Antibody Fv design against a nuclear transport factor 2 family protein

This site on a Bacteroidota nuclear transport factor 2 family protein poses a mixed chemical problem. Its loops and strands present aromatic and aliphatic side chains alongside charged groups and exposed backbone, so a binder has to cover nonpolar surface while giving polar groups suitable partners.

Target sequence: MKQIKQTIEAFVKGGDTNDKELLDKVVHPAYQNIQDGFFKEKGIYVISKTEYLDLVDKKTFGGSPRTIHYESLEQMGNIAIAKVVLESKYLKFFSTIVSVFESDRWLVISNIPIVEIKEPIA

Starting Fv: VH: EVQLVQSGAEVKKPGESLKISCKGSGYIFTKGFIGWVRQMPGKGLEWMGIIVPGFDVIRYSPSFQGQVTISADKSITTAYLQWSSLKASDTAMYYCARQSLIQGPDDILLWGQGTLVTVSS VL: DIVMTQTPLSSPVTLGQPASISCRSSQSLDNRFGTSDLSWLQQRPGQPPRLLIYEASNRFSGVPDRFSGSGAGTDFTLKISRVEAEDVGVYYCMQDTNLPFTFGGGTKVEIK

Predicted starting complex, target first:
Amino acid sequence: MKQIKQTIEAFVKGGDTNDKELLDKVVHPAYQNIQDGFFKEKGIYVISKTEYLDLVDKKTFGGSPRTIHYESLEQMGNIAIAKVVLESKYLKFFSTIVSVFESDRWLVISNIPIVEIKEPIA
Amino acid sequence: EVQLVQSGAEVKKPGESLKISCKGSGYIFTKGFIGWVRQMPGKGLEWMGIIVPGFDVIRYSPSFQGQVTISADKSITTAYLQWSSLKASDTAMYYCARQSLIQGPDDILLWGQGTLVTVSS
Amino acid sequence: DIVMTQTPLSSPVTLGQPASISCRSSQSLDNRFGTSDLSWLQQRPGQPPRLLIYEASNRFSGVPDRFSGSGAGTDFTLKISRVEAEDVGVYYCMQDTNLPFTFGGGTKVEIK
Repeated sequence: MKQIKQTIEAFVKGGDTNDKELLDKVVHPAYQNIQDGFFKEKGIYVISKTEYLDLVDKKTFGGSPRTIHYESLEQMGNIAIAKVVLESKYLKFFSTIVSVFESDRWLVISNIPIVEIKEPIA
Repeated sequence: EVQLVQSGAEVKKPGESLKISCKGSGYIFTKGFIGWVRQMPGKGLEWMGIIVPGFDVIRYSPSFQGQVTISADKSITTAYLQWSSLKASDTAMYYCARQSLIQGPDDILLWGQGTLVTVSS
Repeated sequence: DIVMTQTPLSSPVTLGQPASISCRSSQSLDNRFGTSDLSWLQQRPGQPPRLLIYEASNRFSGVPDRFSGSGAGTDFTLKISRVEAEDVGVYYCMQDTNLPFTFGGGTKVEIK
């Protein structure tokens, strides 16, 4: 549980700080980022580890600090599924993050984000 | 380099329509928002409203709701501010301003050069 | 809407002397990341505004270190340690907690 959360938090921080080296340490080689479009283009995009790290390094993705709220975290043996709400200044992310235990550590193997503009504070 | 280039100065009569533009370049248009700011002669800055092209969201400041229309054309990375019927009180400098939705080195509040609108009979 | 109140309205300053501008918000601008959603803008005569300070205290790239911002919650200050001729203009605080943003009324800095 604690190690799974540490891995997920490192994964989020790696994106938030455009830290390709941190992401390389916590992202599984078979990683898939699965999302419905970028900000301008509709459609399902499946992005590999290499592509994701490149997008973060080039600052096409990431770069905003986000807080993490866990809606759920379920572990089934060597697989963990987290549903999280991530919040930056203007954006809210509803992400499903899948991690696996392999080679004596947890690695993020999938991220499925839904991104929304935050509602105004009343 | 990130740039916002606004359309040129306008001299109009009351009751005429007007649409002014703000073209962004050097950034991903849908990763940010474009806001419009009014500065009346000798006065301060007032946010009129914003458009977030990546989410198709428009939010107006209360005093400008129903007074103007904000829009964008993503294909040419351009935001617009539009009046259906100008009043003399619309005489002002109008700025567009852009900021990334994603904080970081590219998270700057960048301003266009301004568009002077003069409305007189 | 968050109301932003600036003081003073005008700050005539002898060249080379400090200037200090206050901004108060009608509600806290502190965010969940440990910073404050307050920016300072400079508008030189005949020019558009430009960003000086973001998150209350961070200088934007290329802004001289004689400009500094401080404060949290509802009270914020912009200081110019030694006013230069190029610093003449109007300074605005702006909250960026809520979209759309709101501005303070402005403070005119001028050489006396």

HC and LC mark the binder's heavy and light chains, and residues without a chain label belong to the target. Numbering runs sequentially along each chain and follows no antibody scheme. All structures and binding effects here come from computation, not measurement. Each round mutates the template, meaning the best design so far.

1. The HC S100K/LC F101S variant is predicted to bind more weakly than the starting template. In the template, HC S100 only grazes Y90, and LC F101 has no consistent target partner. The variant cannot be placed reliably, and such sparse contacts do not explain the loss. Neither mutation is kept.

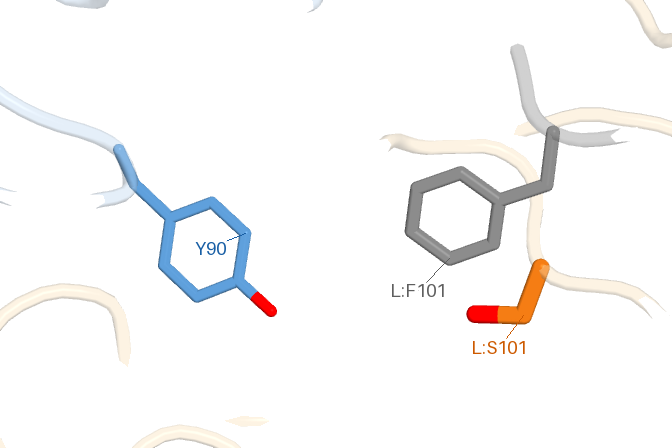
LC F101S is shown near target Y90, with the old side chain gray, the new one orange and the target blue. Dashes in these pictures mark polar contacts in a single prediction; some don't hold up in repeat predictions, and the text doesn't count them.

2. Following HC G54Y/I102Q, the binder is predicted to bind more strongly. HC G54 in CDR-H2 makes no lasting contact, whereas tyrosine hydrogen-bonds to the D36 backbone and lies against G37 and F39. HC Q102, like the isoleucine before it, only brushes G62, S64 and L91. A ring with a polar tip plausibly suits this mix of aromatic surface and backbone, although its effect is not isolated. Both mutations enter the template.

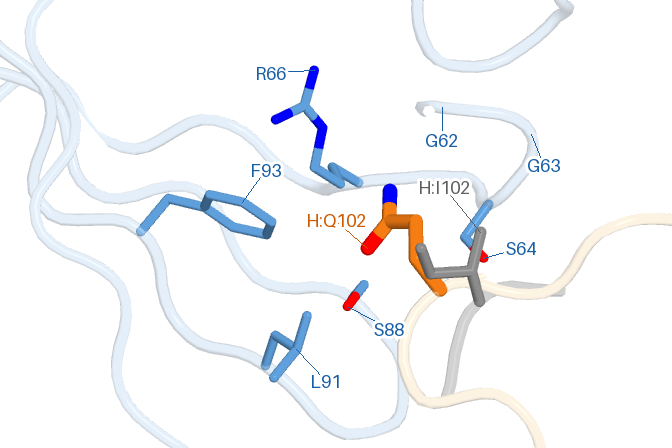
HC I102Q is shown with target G62, G63, S64, R66, S88, L91 and F93.

3. With HC Y54L/LC F33N, the modelled grip on the target is worse. HC L54 meets F61, giving up the tyrosine's packing and hydrogen bond. LC F33 in CDR-L1 covers P65, R66, T67, E87 and S88, while the smaller, polar asparagine holds none of them. The binder shifts, gaining contacts at I117 and F93 but losing others at F39, T60 and Y90. Either missing ring could be responsible, and the template stands.

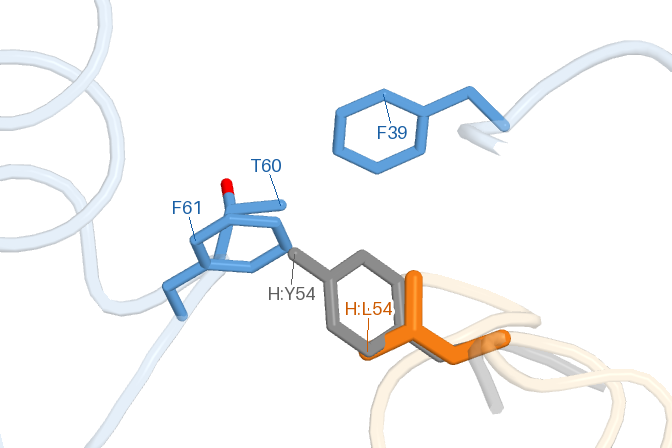
HC Y54L is shown near target F39, T60 and F61, with the earlier binder laid onto the variant's pose.

4. For the HC F33Y/LC D96E variant, computed binding is far weaker than the template's. HC F33 rests on Y90 and I121, and LC D96 forms a salt bridge with K89 and a hydrogen bond with Y90. No dependable pose emerges for the variant. The added hydroxyl or the longer acid may disturb a close fit around Y90, and both are dropped.

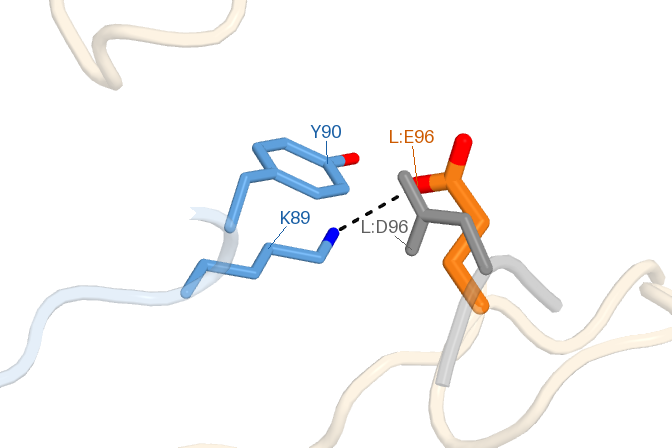
LC D96E is shown with target K89 and Y90.

5. Following HC T30S/V57L, the binder is expected to bind far more weakly. HC T30 hydrogen-bonds to the F39 backbone, while HC V57 skims I117, I121 and A122. Serine retains a hydroxyl and leucine remains nonpolar, so with the variant's placement uncertain, the size of the loss is unexplained. The template is unchanged.

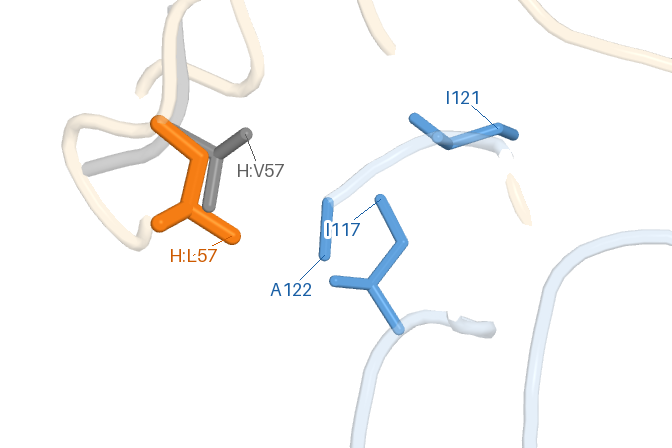
HC V57L is laid onto the template's pose beside target I117, I121 and A122.

6. With HC V52H/Q102R, the predicted grip is far worse. HC V52 sits against I117, and HC Q102 lightly meets G62, S64 and L91. Histidine may be too bulky or polar for the aliphatic contact, and arginine may crowd the neighbouring loops, but there is no trustworthy pose to check either idea. The pair is set aside.

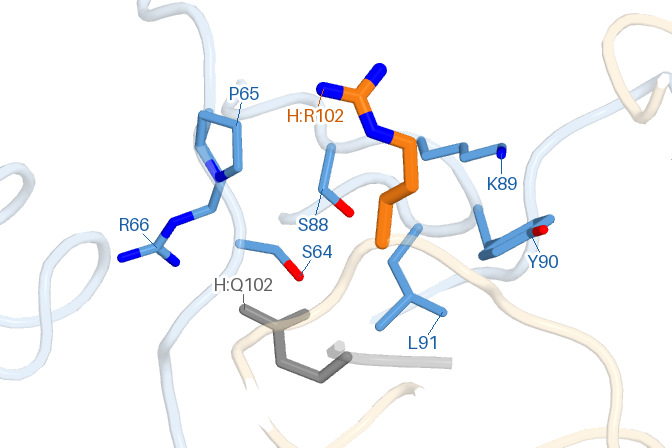
HC Q102R is laid onto the template's pose among target S64 to R66 and S88 to L91.

7. The LC D96G/L99I variant has far weaker predicted binding than the template. Glycine removes the CDR-L3 carboxylate that pairs with K89 and bonds to Y90, and isoleucine reshapes the side chain lying on P120. The variant's contacts cannot be assigned with confidence. Together with round 4, this suggests that both charge and reach matter at LC 96, though each round carries a second mutation. The template stays.

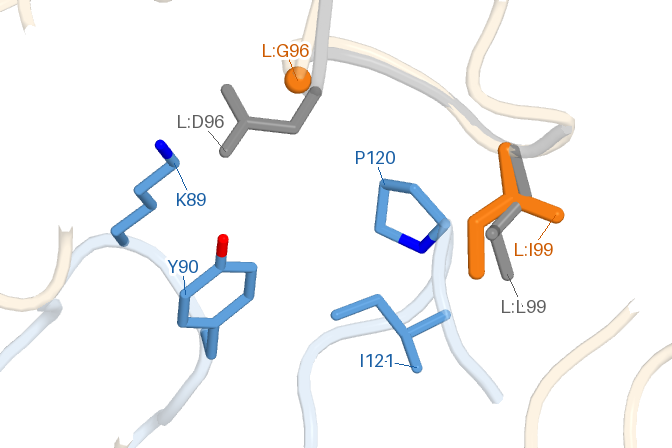
LC D96G/L99I is laid onto the template's pose near target K89, Y90, P120 and I121.

8. Following LC R32K/N98Q, the binder is computed to bind more strongly. LC K32 preserves the E87 salt bridge and the packing against T67, but loses arginine's hydrogen bond to T67. LC 98 remains at the fringe of P120. Elsewhere, HC T30 gains packing with F39, and LC F33 exchanges P65 for K89. These small changes do not clearly account for the improvement. Both mutations are carried forward.

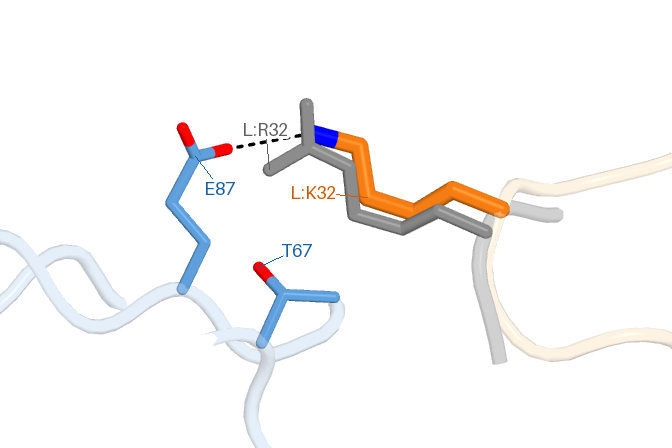
LC R32K is shown with target T67 and E87.

9. With HC K31M/Q99M, the binder is predicted to grip the target better. HC K31 in CDR-H1 touches F39 and hydrogen-bonds to the K59 and T60 backbones, whereas methionine nestles among F38, F39 and F61. HC M99 gives up glutamine's contact with Y90. HC T30, HC F55 and HC L101 now engage F38, while HC T30 and HC Y54 release F39. A flexible nonpolar chain probably suits this phenylalanine cluster, but the gain belongs to the pair, and both join the template.

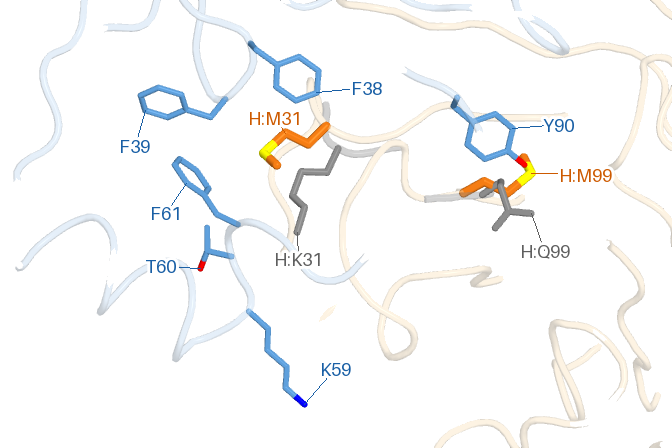
HC K31M/Q99M is shown with target F38, F39, K59, T60, F61 and Y90.

10. Modelled binding of the HC Y54T/LC D37Y variant is far weaker than that of the template. HC Y54 bonds to the D36 and F38 backbones and lies along G37, F38 and K42, all apparently beyond threonine's reach. LC Y37 still touches K89 but cannot supply aspartate's salt bridge. CDR-H1 also loses contacts with F38 and F39. Two regions suffer at once, and neither mutation is retained.

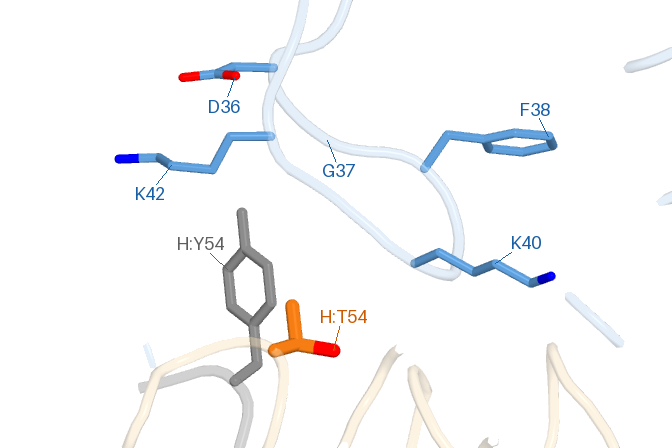
HC Y54T is shown with target D36, G37, F38, K40 and K42.

11. Following HC M31V/P105N, predicted binding is far weaker. The shorter valine keeps F38 and F39 but misses F61. HC 105 trades a glancing contact with G63 for equally faint ones with N18, K59 and G62. A main-chain hydrogen bond that HC Q102 makes with S64 in the current template also disappears. Poorer filling of the aromatic cluster or a looser CDR-H3 without proline could be the cause. The template holds.

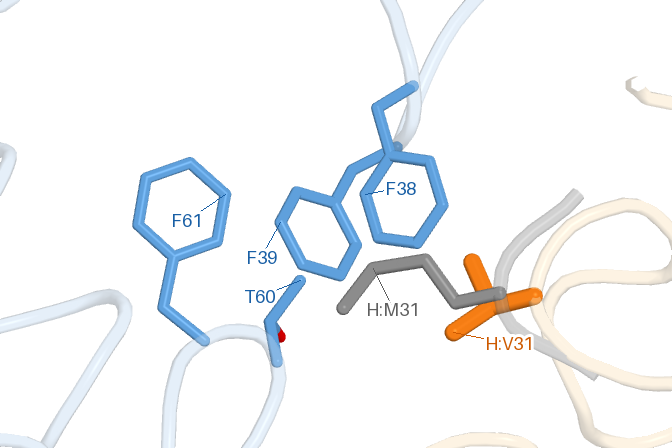
HC M31V is shown with target F38, F39, T60 and F61.

12. With HC V52F/F55M, the computed grip is far worse. HC F55 spans F38, L91, V115, E116 and I117, of which methionine retains only I117. The enlarged HC 52 moves from I121 to I117. HC Q102 gains contacts with F61 and G62 while losing hydrogen bonds to S64 and S88. A ring at HC 52 seems unable to replace the broad coverage from HC 55, and the pair is discarded.

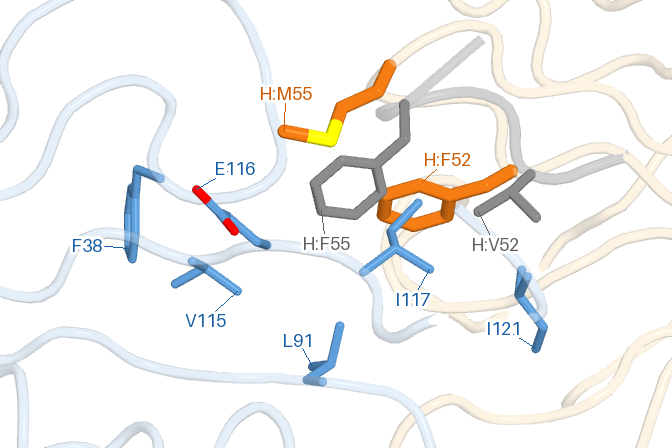
HC V52F/F55M is shown with target F38, L91, V115, E116, I117 and I121.

13. The HC D107S/LC F101S variant is expected to bind far more weakly than the template. HC D107 just reaches K59, LC F101 grazes Y90, P120 and I121, and neither serine keeps a stable contact. HC Q102 loses backbone hydrogen bonds with S64, and HC V57 leaves I117. The effect may be indirect, through support of the binding loops. LC F101S also features in the round 1 loss, but is never tested alone. Neither mutation is adopted.

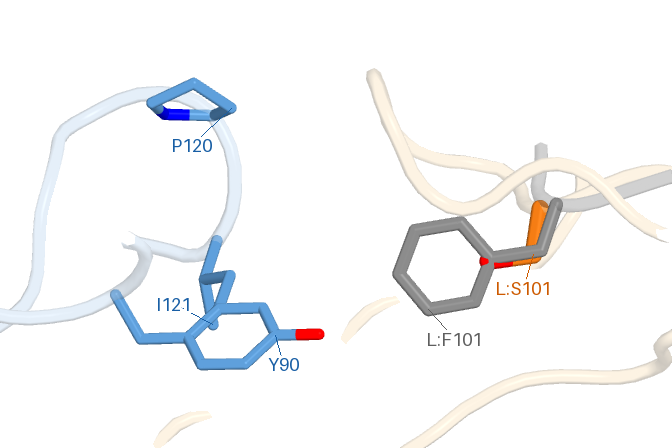
LC F101S is shown with target Y90, P120 and I121.

14. Following LC K32Y/F33Y, the binder is predicted to bind more weakly. LC Y32 lies against T67 and S88 and bonds to the E87 backbone, but the salt bridge is gone. LC Y33 retains P65 and K89 while losing R66, T67, E87 and S88. HC Q102 again loses backbone bonds with S64. The new contacts apparently fail to offset these losses, so the template remains.

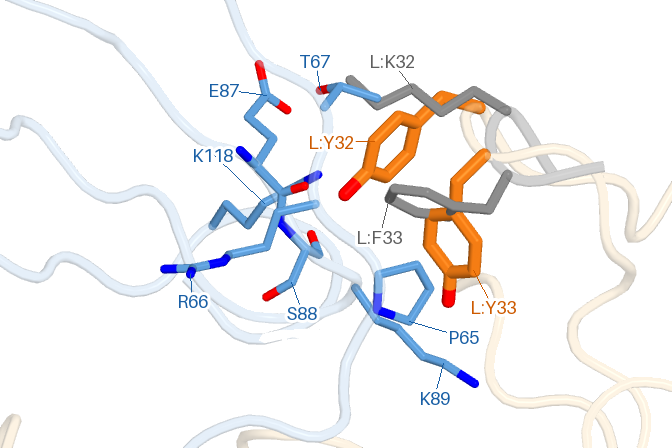
LC K32Y/F33Y is shown with target P65 to T67, E87 to K89 and K118.

The best design is the template from round 9, which carries HC K31M/G54Y/Q99M/I102Q and LC R32K/N98Q. It is predicted to bind far better than the starting Fv, and its interface is modelled with confidence.

Final Fv: VH: EVQLVQSGAEVKKPGESLKISCKGSGYIFTMGFIGWVRQMPGKGLEWMGIIVPYFDVIRYSPSFQGQVTISADKSITTAYLQWSSLKASDTAMYYCARMSLQQGPDDILLWGQGTLVTVSS VL: DIVMTQTPLSSPVTLGQPASISCRSSQSLDNKFGTSDLSWLQQRPGQPPRLLIYEASNRFSGVPDRFSGSGAGTDFTLKISRVEAEDVGVYYCMQDTQLPFTFGGGTKVEIK

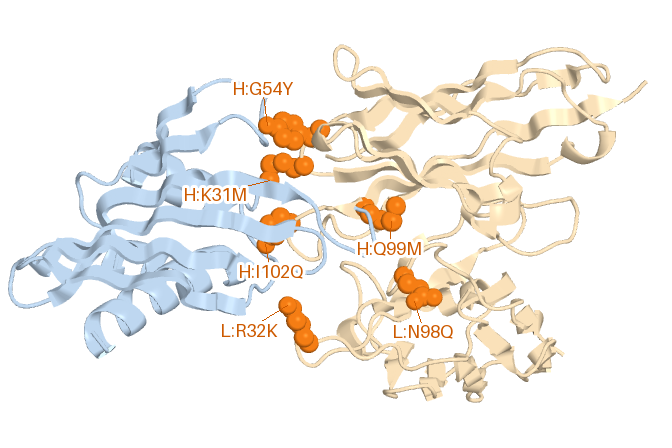
The whole final complex is shown with the target pale blue, the binder pale orange and side chains that differ from the start as orange spheres.

On the heavy chain, the predictions favor broad nonpolar coverage combined with hydrogen bonds to target backbone. This means a long, flexible methionine at HC 31 among F38, F39 and F61, a tyrosine at HC 54 reaching the D36 and F38 backbones, and a phenylalanine at HC 55 bridging F38, L91 and the V115 to I117 strand. HC F33 and the compact HC V52 and HC V57 cover the patch formed by Y90, I117 and I121. In CDR-H3, they favor a glutamine at HC 102 positioned to hydrogen-bond with S64 and S88.

On the light chain, the predictions favor matched charges around an aromatic contact: lysine at LC 32 for E87, aspartates at LC 37 and LC 96 for K89, and phenylalanine at LC 33 across P65 to T67 and E87 to K89. They disfavor removing these rings or charges, enlarging HC 52, and replacing lightly contacting residues that may support the loops, such as HC P105, HC D107 and LC F101. Even phenylalanine-to-tyrosine changes accompany predicted losses. Because every round pairs its mutations, each single-position preference remains an inference.